# Minibinder edits against a DUF1033 family protein

The target was a DUF1033 family protein from *Vagococcus coleopterorum*.

Target sequence: MYQLQLFIKGIKIVLISEVMTMYQVVTMHGENEPWWFFEDWRDDILTEDSYDDFQVALKAFEKALVNTHTQLPEIKGKDNFLIACWDPQELRYCDDCDEDVQLYHGILLLKDGKKINADGKEAEEAMYYRQKTKCCKRRD

Starting binder sequence: MSEEEKRKAVDEIAEKIFKLAKEMGLTVSPREQRPMTRLVEQNLEAFAKKSEEELRDIADYMFN

Backbone model:
């Protein structure tokens, strides 16, 4: 809850507003996984839906993840609900790079437009999704 | 700082991160190097102040 102060004709007016926590389920399509958060990262957003309840947002996130992964065989996640799915055949030529680059489909669950800091119950759910989406990397 | 000096600083920090990742046994593909270098470039002042341990934690997060 935020308190704002205004003065009108010498009378102090206190405006009290309630700031609601909002969650966003975001889908993305672009040349980067969703965990980089470059300055222009929002340019790759396909959809963004907002919810005022974590469990409702979590169910929407899971639905988006399942729908995306059904179409795309590769998956990797990082903590706090950041998922990339991709098809190794989906490449785009990058003029600036003079090479083909991998395209990724991102699925994110955000809190107030930002990466969720994994506290309490949100942390428990984040660990579940990270483990289900952890890719085995060769460590040669 | 000139653009050449900035580019050199960015490249040096990024290469240090890649070296740390390799020392930890992580594979860093060329496709993964490009976004890491871009991240360093966008946050050069912050990265320049980071300790080797902090850079190792970043390499672990990004490439593990």
């Amino acid at each position: 809850m935020y308190q704002l102060q205004l003065f009108i004709k010498g009378i102090k007016i206190v405006l009290i507003s309630e700031v609601m926590t909002m969650y966003q389920v975001v889908t993305m399509h672009g040349e980067n996984e969703p965990w980089w958060f470059f300055e222009d990262w929002r340019d790759d957003i396909l959809t963004e839906d907002s919810y005022d309840d974590f469990q409702v947002a979590l169910k929407a996130f899971e639905k988006a993840l399942v729908n995306t992964h059904t179409q795309l065989p590769e998956i990797k996640g990082k903590d706090n609900f950041l998922i990339a799915c991709w098809d190794p055949q989906e490449l785009r030529y990058c003029d600036d790079c003079d090479e083909d680059v991998q395209l990724y489909h991102g699925i994110l669950l955000l809190k107030d437009g930002k990466k969720i800091n994994a506290d309490g119950k949100e942390a428990e759910e984040a660990m579940y999704y990270r483990q289900k989406t952890k890719c085995c990397k060769r460590r040669d | 700082m000139s653009e050449e000096e900035k580019r050199k600083a960015v490249d040096e920090i990024a290469e240090k991160i890649f070296k740390l990742a390799k020392e930890m046994g992580l594979t860093v593909s060329p496709r993964e190097q490009r976004p890491m270098t871009r991240l360093v470039e966008q946050n050069l002042e912050a990265f320049a102040k980071k300790s080797e341990e902090e850079l190792r934690d970043i390499a672990d997060y990004m490439f593990n």

All structures and binding changes described here were predicted by computation, and none was confirmed by measurement.

## Helix 2 and the target's Phe38 loop

With R38V, predicted recognition of the target deteriorated sharply. In the starting design, Arg38 on binder helix 2 lay against target Phe38 and formed a salt bridge with target Asp40. Valine kept the Phe38 contact but had no charge to offer Asp40. Binder Arg31 gained bonds to target Glu33 and Tyr104, evidently too little to compensate. The lost salt bridge was the likely cost, and the starting design remained the current lead.

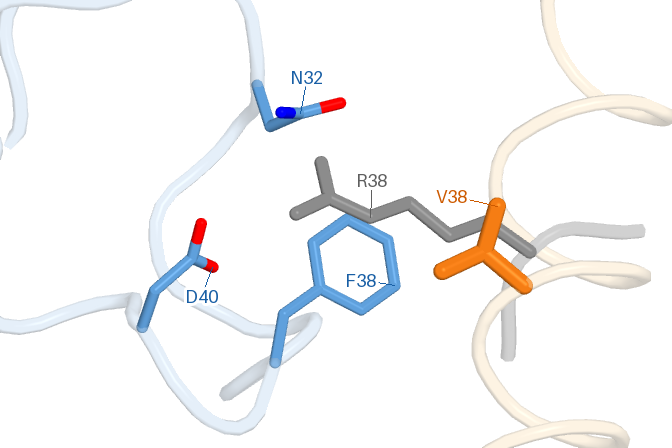
R38V near target Asn32, Phe38 and Asp40, with the old side chain in gray, the new one in orange and target residues in blue. The close-ups each come from a single predicted structure, whose polar contacts are dashed; the text goes by what most predictions agree on, which may be fewer bonds.

## Helices 2 and 3 around the target's tryptophans

The combination of P35Y, Q42F, Y61S and M62Y improved predicted binding. On helix 2, Tyr35 kept proline's contacts with target Trp36 and Phe38 and added packing and a hydrogen bond with Asn32, while Phe42 gave up glutamine's hold on target Phe38 and Glu39. On helix 3, Ser61 kept hydrogen bonds to target Lys78 and Asp79 but no longer packed against the lysine. Tyr62 touched both target Trp35 and Trp36, where methionine had reached only Trp36, and its backbone bonded to Lys78.

Elsewhere, binder Arg31 engaged target Glu31 and Glu33, while binder Arg34, Met36 and Phe63 lost contacts. Wider aromatic packing may have helped, but no single edit could be credited. All four were carried forward.

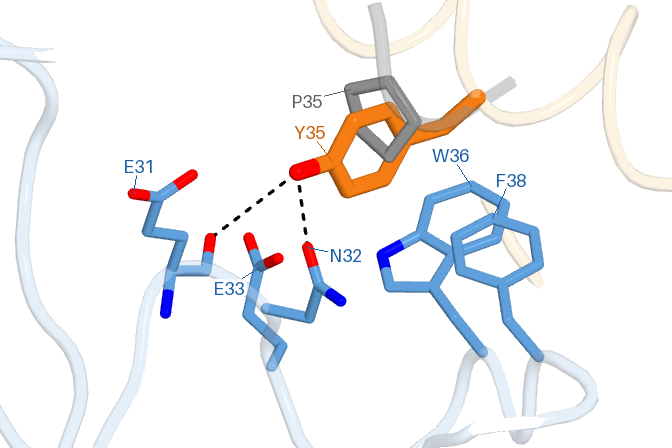
P35Y with target Glu31, Asn32, Glu33, Trp36 and Phe38.

For E15D with S61F, the computed change in binding was an increase. Phe61 kept the backbone hydrogen bond to target Lys78 and traded serine's bond to Asp79 for packing against target Trp35, Lys78, Asp79 and Lys115. An aromatic ring suits a site lined by tryptophan and the hydrocarbon stems of lysines. Position 15, on helix 1, had no stable contact before or after, so S61F was the likelier contributor, though it was not tested alone. This candidate became the current lead.

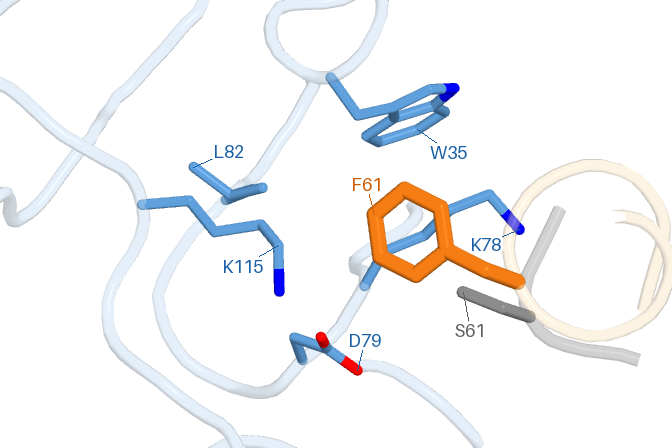
S61F with target Trp35, Lys78, Asp79, Leu82 and Lys115.

The candidate carrying R31K, Y35R, F61A and Y62K was predicted to bind far less avidly than the current lead. It could not be placed reliably on the target, so its new contacts were unknown. The edits removed three aromatic rings that had rested on the target, along with the arginine bonded to target Glu31 and Glu33. Their combined loss plausibly left too little to anchor the binder.

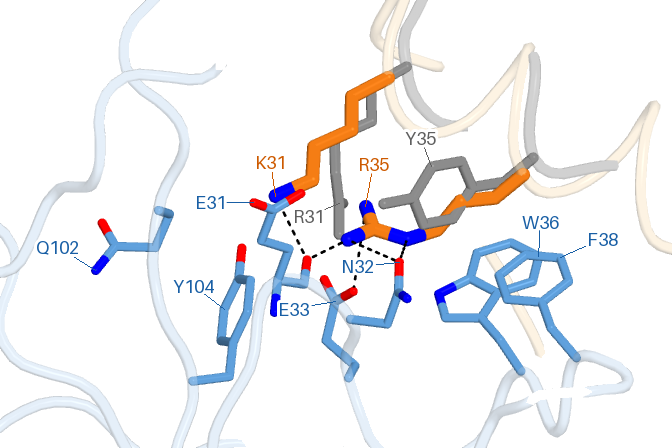
Y35R and R31K with target Glu31, Asn32, Glu33, Trp36, Phe38, Gln102 and Tyr104.

The binder was next altered by R31L, R34Q, Y62F and F63R. Its modelled grip was thereby loosened greatly, again with no dependable bound arrangement. Leucine could not have reproduced Arg31's salt bridge to target Glu33, and F63R put a positive charge where a ring had grazed target Trp36 and Lys78. Binder Arg34 had made no stable contact, and Y62F preserved a ring for the tryptophans. R31L and F63R were thus reasonable but unproven suspects.

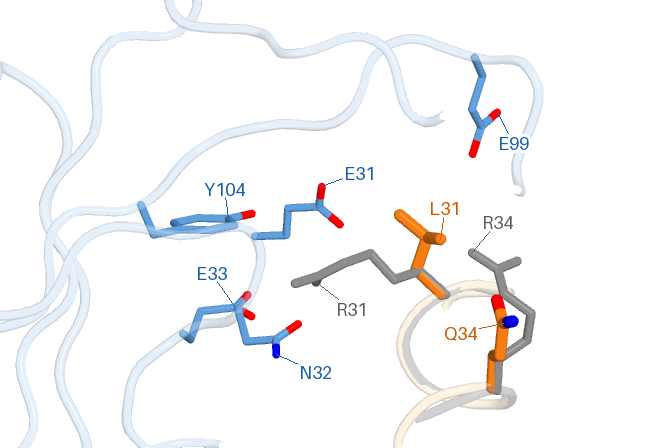
R31L and R34Q, laid onto the earlier design's pose, with target Glu31, Asn32, Glu33, Glu99 and Tyr104.

## Position 42 and its helix 2 neighbours

When F42E was put into the binder, predicted affinity rose. Phenylalanine had made no lasting contact, whereas Glu42 packed against target Phe38 and Glu39 and hydrogen-bonded to the Glu39 backbone, much as the original glutamine had. Binder Tyr35 also gained a bond to the backbone of target Glu31. The improvement came despite the like charges of binder Glu42 and target Glu39, suggesting that reach and hydrogen bonding outweighed repulsion. F42E was carried forward.

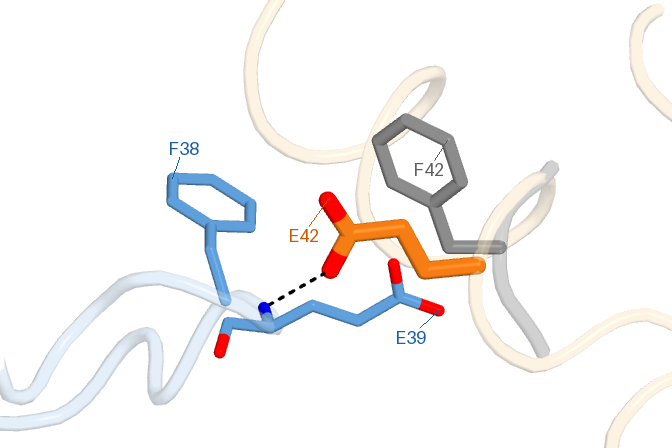
F42E with target Phe38 and Glu39.

With M36L, L39Y, E42S and K50M, predicted recognition deteriorated severely. Ser42 lost all of glutamate's contacts, probably because it was too short. Binder Leu39 had packed against target Phe38, but the larger tyrosine only brushed Phe38 and Trp36. Position 36 stayed at the margin of target Trp36, and loop position 50 had no stable contact either way. The weakened cover over target Phe38 offered the simplest explanation.

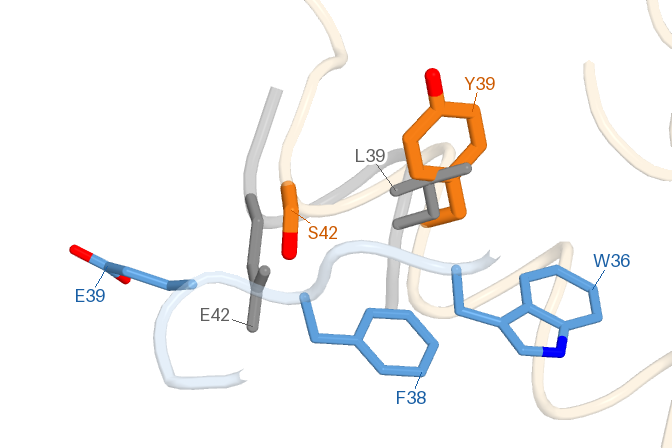
E42S and L39Y with target Trp36, Phe38 and Glu39.

## The binder's C-terminus and position 35

N64R left predicted binding about where it was. The binder's terminal Asn64 had hydrogen-bonded through its backbone to target Lys78, while arginine only skimmed target Lys76 and Lys78. That bond therefore appeared dispensable, and the current lead was retained.

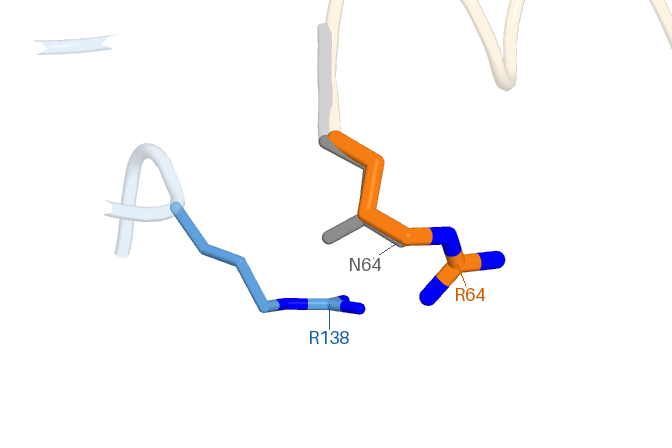
N64R with target Arg138.

For Y35A with V40I, the computed change in binding was negligible. Alanine kept only the contact with target Trp36, giving up tyrosine's hydrogen bonds and its packing on Asn32 and Phe38. Binder position 40 had no stable contact in either form. Binder Arg31 lost its bond to target Glu31, and binder Glu32 approached the like-charged Glu33. However, binder Arg34 gained a salt bridge to target Glu99 and binder Met36 settled against Trp36, which may have offset the losses. Neither edit was kept.

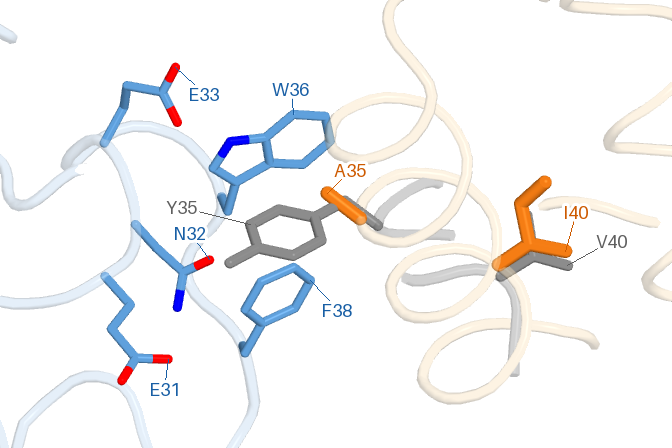
Y35A and V40I with target Glu31, Asn32, Glu33, Trp36 and Phe38.

The candidate carrying E12R, K22A, Y35N and Y62F was expected to bind about as well as the current lead. Asn35 still hydrogen-bonded to target Asn32 and touched Trp36 and Phe38, though it lost the bond to Glu31. Phe62 packed against both target tryptophans, suggesting that tyrosine's hydroxyl was unnecessary. The helix 1 edits made no stable contacts, and binder Arg34 again paired with target Glu99. The current lead stood.

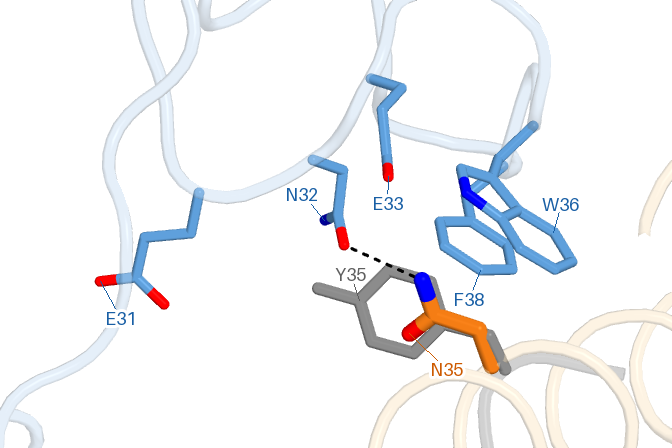
Y35N with target Glu31, Asn32, Glu33, Trp36 and Phe38.

The binder was then altered by N64S, and its modelled grip stayed essentially as it was. Serine made the same backbone hydrogen bond to target Lys78 as asparagine, as befits a contact that does not use the side chain. The edit was not adopted.

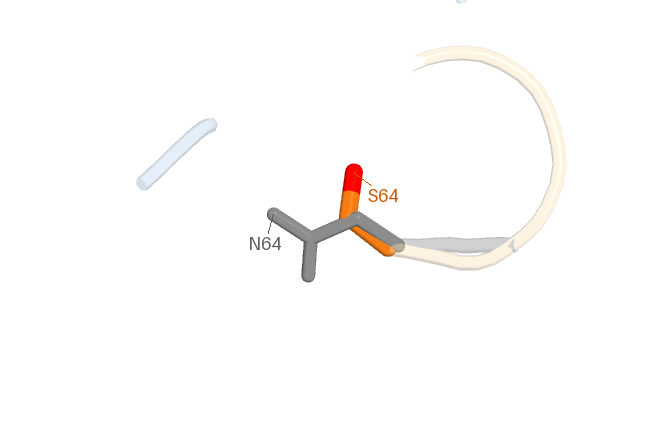
N64S, with no target residue close enough to be drawn.

## Position 35 and the target's Glu31 to Glu39 stretch

When Y35N and E42Q were put into the binder, predicted affinity held. Gln42 reproduced glutamate's packing on target Phe38 and Glu39 and its bond to the Glu39 backbone, without the like charge. Asn35 kept its bond to target Asn32, but both it and binder Arg31 lost their bonds to target Glu31, while binder Arg34 reached target Glu99. Removing the repulsion brought no evident benefit in this pairing, and neither edit was kept.

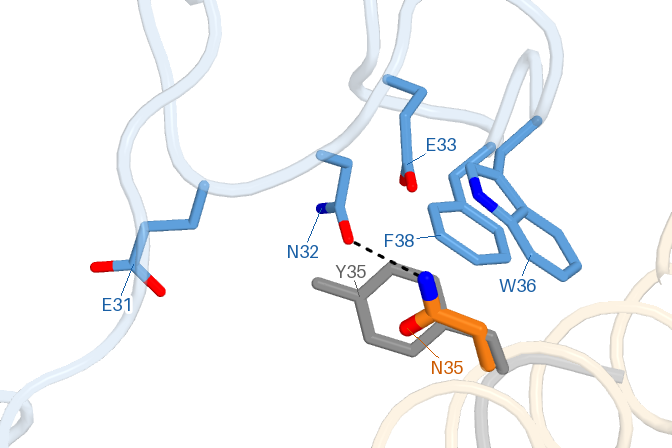
Y35N with target Glu31, Asn32, Glu33, Trp36 and Phe38.

With E3P, E4A, Y35N and Y62F, predicted recognition continued largely unaltered. Positions 3 and 4, early in helix 1, made no stable target contact. Asn35 again met target Asn32, Trp36 and Phe38, and Phe62 again rested on both tryptophans. Binder Arg34's salt bridge to target Glu99 may have balanced the bonds to Glu31 lost at binder positions 31 and 35. The current lead was unchanged.

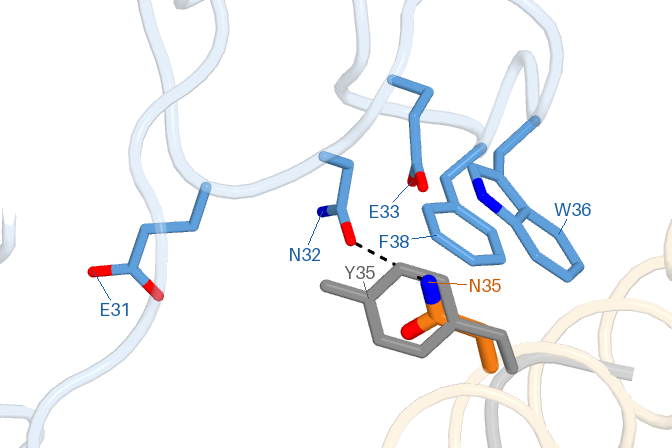
Y35N with target Glu31, Asn32, Glu33, Trp36 and Phe38.

The combination of Y35L and E42H impaired predicted binding. Leu35 packed against target Trp36 and Phe38 but could not make tyrosine's hydrogen bonds, and binder Arg31 gained a contact with target Tyr104. His42 lost glutamate's hold on target Phe38 and Glu39. Since even alanine had been tolerated at position 35, the histidine was the more probable cause.

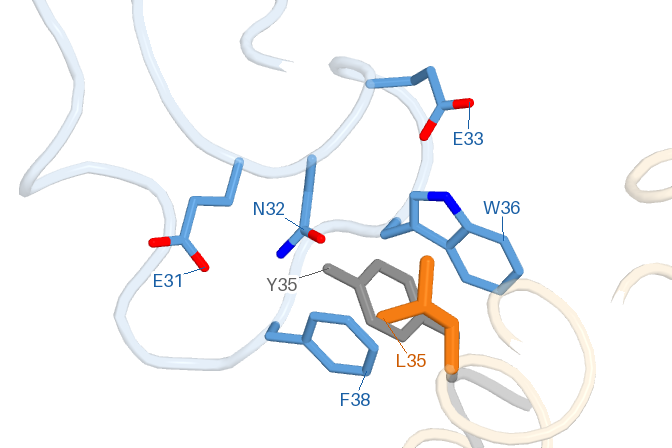
Y35L with target Glu31, Asn32, Glu33, Trp36 and Phe38.

For Y35H with E42Y, the computed change in binding was a decrease. His35 made the same kinds of contact with target Asn32, Trp36 and Phe38 as the tolerated asparagine, and binder Arg34 again paired with target Glu99. Tyr42 merely grazed target Glu39 and made no hydrogen bond to its backbone. Like phenylalanine and histidine before it, this ring seemed a poor substitute for a slender, flexible polar chain.

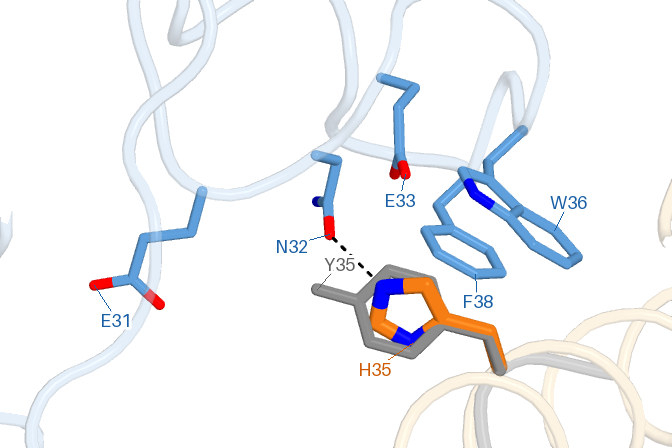
Y35H with target Glu31, Asn32, Glu33, Trp36 and Phe38.

## Across helices 2 and 3

The candidate carrying R38M, L39Q, F61Y and Y62K was predicted to bind far less avidly than the current lead. Met38, like valine earlier, touched target Phe38 but lacked the salt bridge to Asp40. Gln39 exchanged packing on Phe38 for a bond to the backbone of target Trp36. Tyr61 kept target Lys78 and Asp79 but lost Trp35 and Lys115. Lys62 touched Trp36 and bonded to Lys78 and the Trp35 backbone, but no longer packed against Trp35. The new hydrogen bonds apparently could not replace the lost packing and charge pairing.

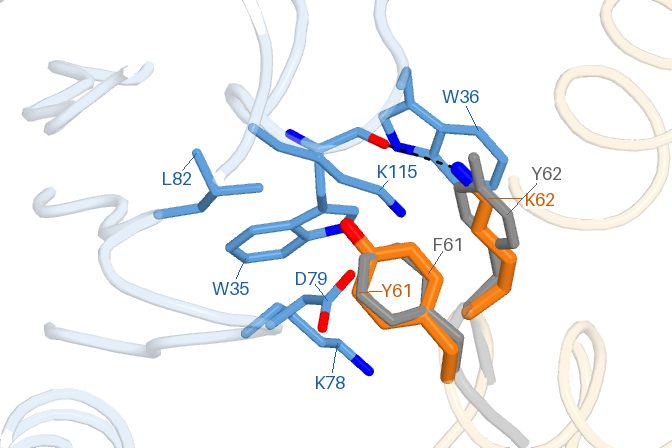
F61Y and Y62K with target Trp35, Trp36, Lys78, Asp79, Leu82 and Lys115.

The binder was altered by E3P, E4A, Y35L and E53Q, and its modelled grip remained about the same. Positions 3, 4 and 53 had no stable contacts. Leu35 again lay against target Trp36 and Phe38 without hydrogen bonds, and binder Arg31 touched target Tyr104. With Glu42 intact, leucine was tolerated, supporting the inference that E42H had caused the earlier decline. The edits were not kept.

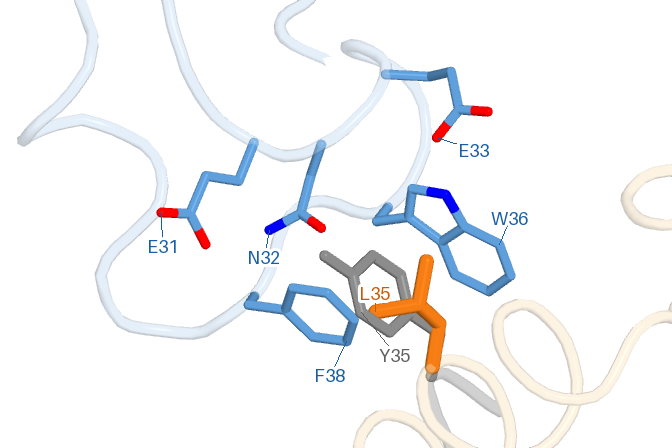
Y35L with target Glu31, Asn32, Glu33, Trp36 and Phe38.

When R31K, R38E, L39N and F61H were put into the binder, predicted affinity fell steeply, and no trustworthy complex emerged. R38E replaced the partner of target Asp40 with a like charge. L39N and F61H made two packing residues more polar, and R31K altered the partner of target Glu31 and Glu33. Any of these could have contributed.

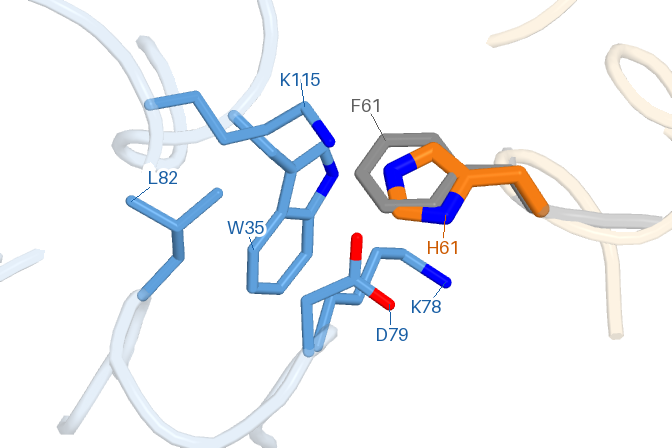
F61H, laid onto the earlier design's pose, with target Trp35, Lys78, Asp79, Leu82 and Lys115.

## The whole interface

The best design was the candidate produced by F42E. It differed from the start by E15D, P35Y, Q42E, Y61F and M62Y, and was predicted to bind far better, with a confidently modelled interface.

Final binder sequence: MSEEEKRKAVDEIADKIFKLAKEMGLTVSPREQRYMTRLVEENLEAFAKKSEEELRDIADFYFN

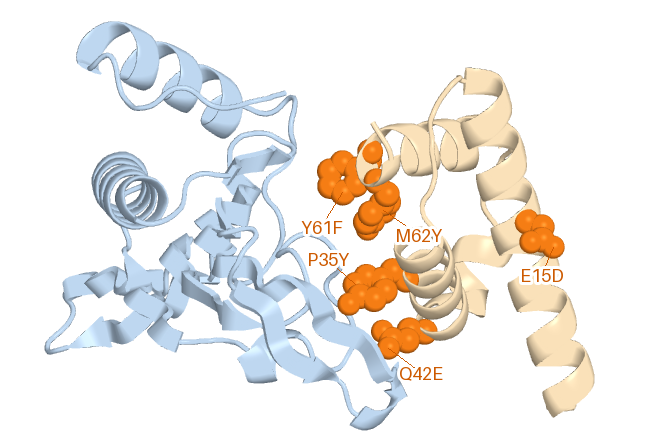
The final complex, with the target in pale blue, the binder in pale orange and side chains that differ from the start as orange spheres.

## What the target wants from a binder

On binder helix 2, the predictions favored Arg38, which combined packing on target Phe38 with a salt bridge to Asp40. They also favored glutamate at position 42, or apparently glutamine, to reach the backbone of target Glu39. Arg31 against target Glu31 and Glu33, and Leu39 against target Phe38, were best retained, although neither was edited alone. Position 35 was permissive: tyrosine made rich contacts, but candidates with alanine, asparagine or leucine fared similarly.

On helix 3, the predictions favored Phe61 among target Trp35, Lys78, Asp79 and Lys115, and tyrosine or phenylalanine at position 62 against both tryptophans. The terminal residue and the helix 1 positions tried were tolerant of change.

The predictions argued against removing or reversing the charge at position 38 and against rings or serine at position 42. On the less direct evidence of combined edits, they also argued against replacing the rings at positions 61 and 62 with small or charged side chains.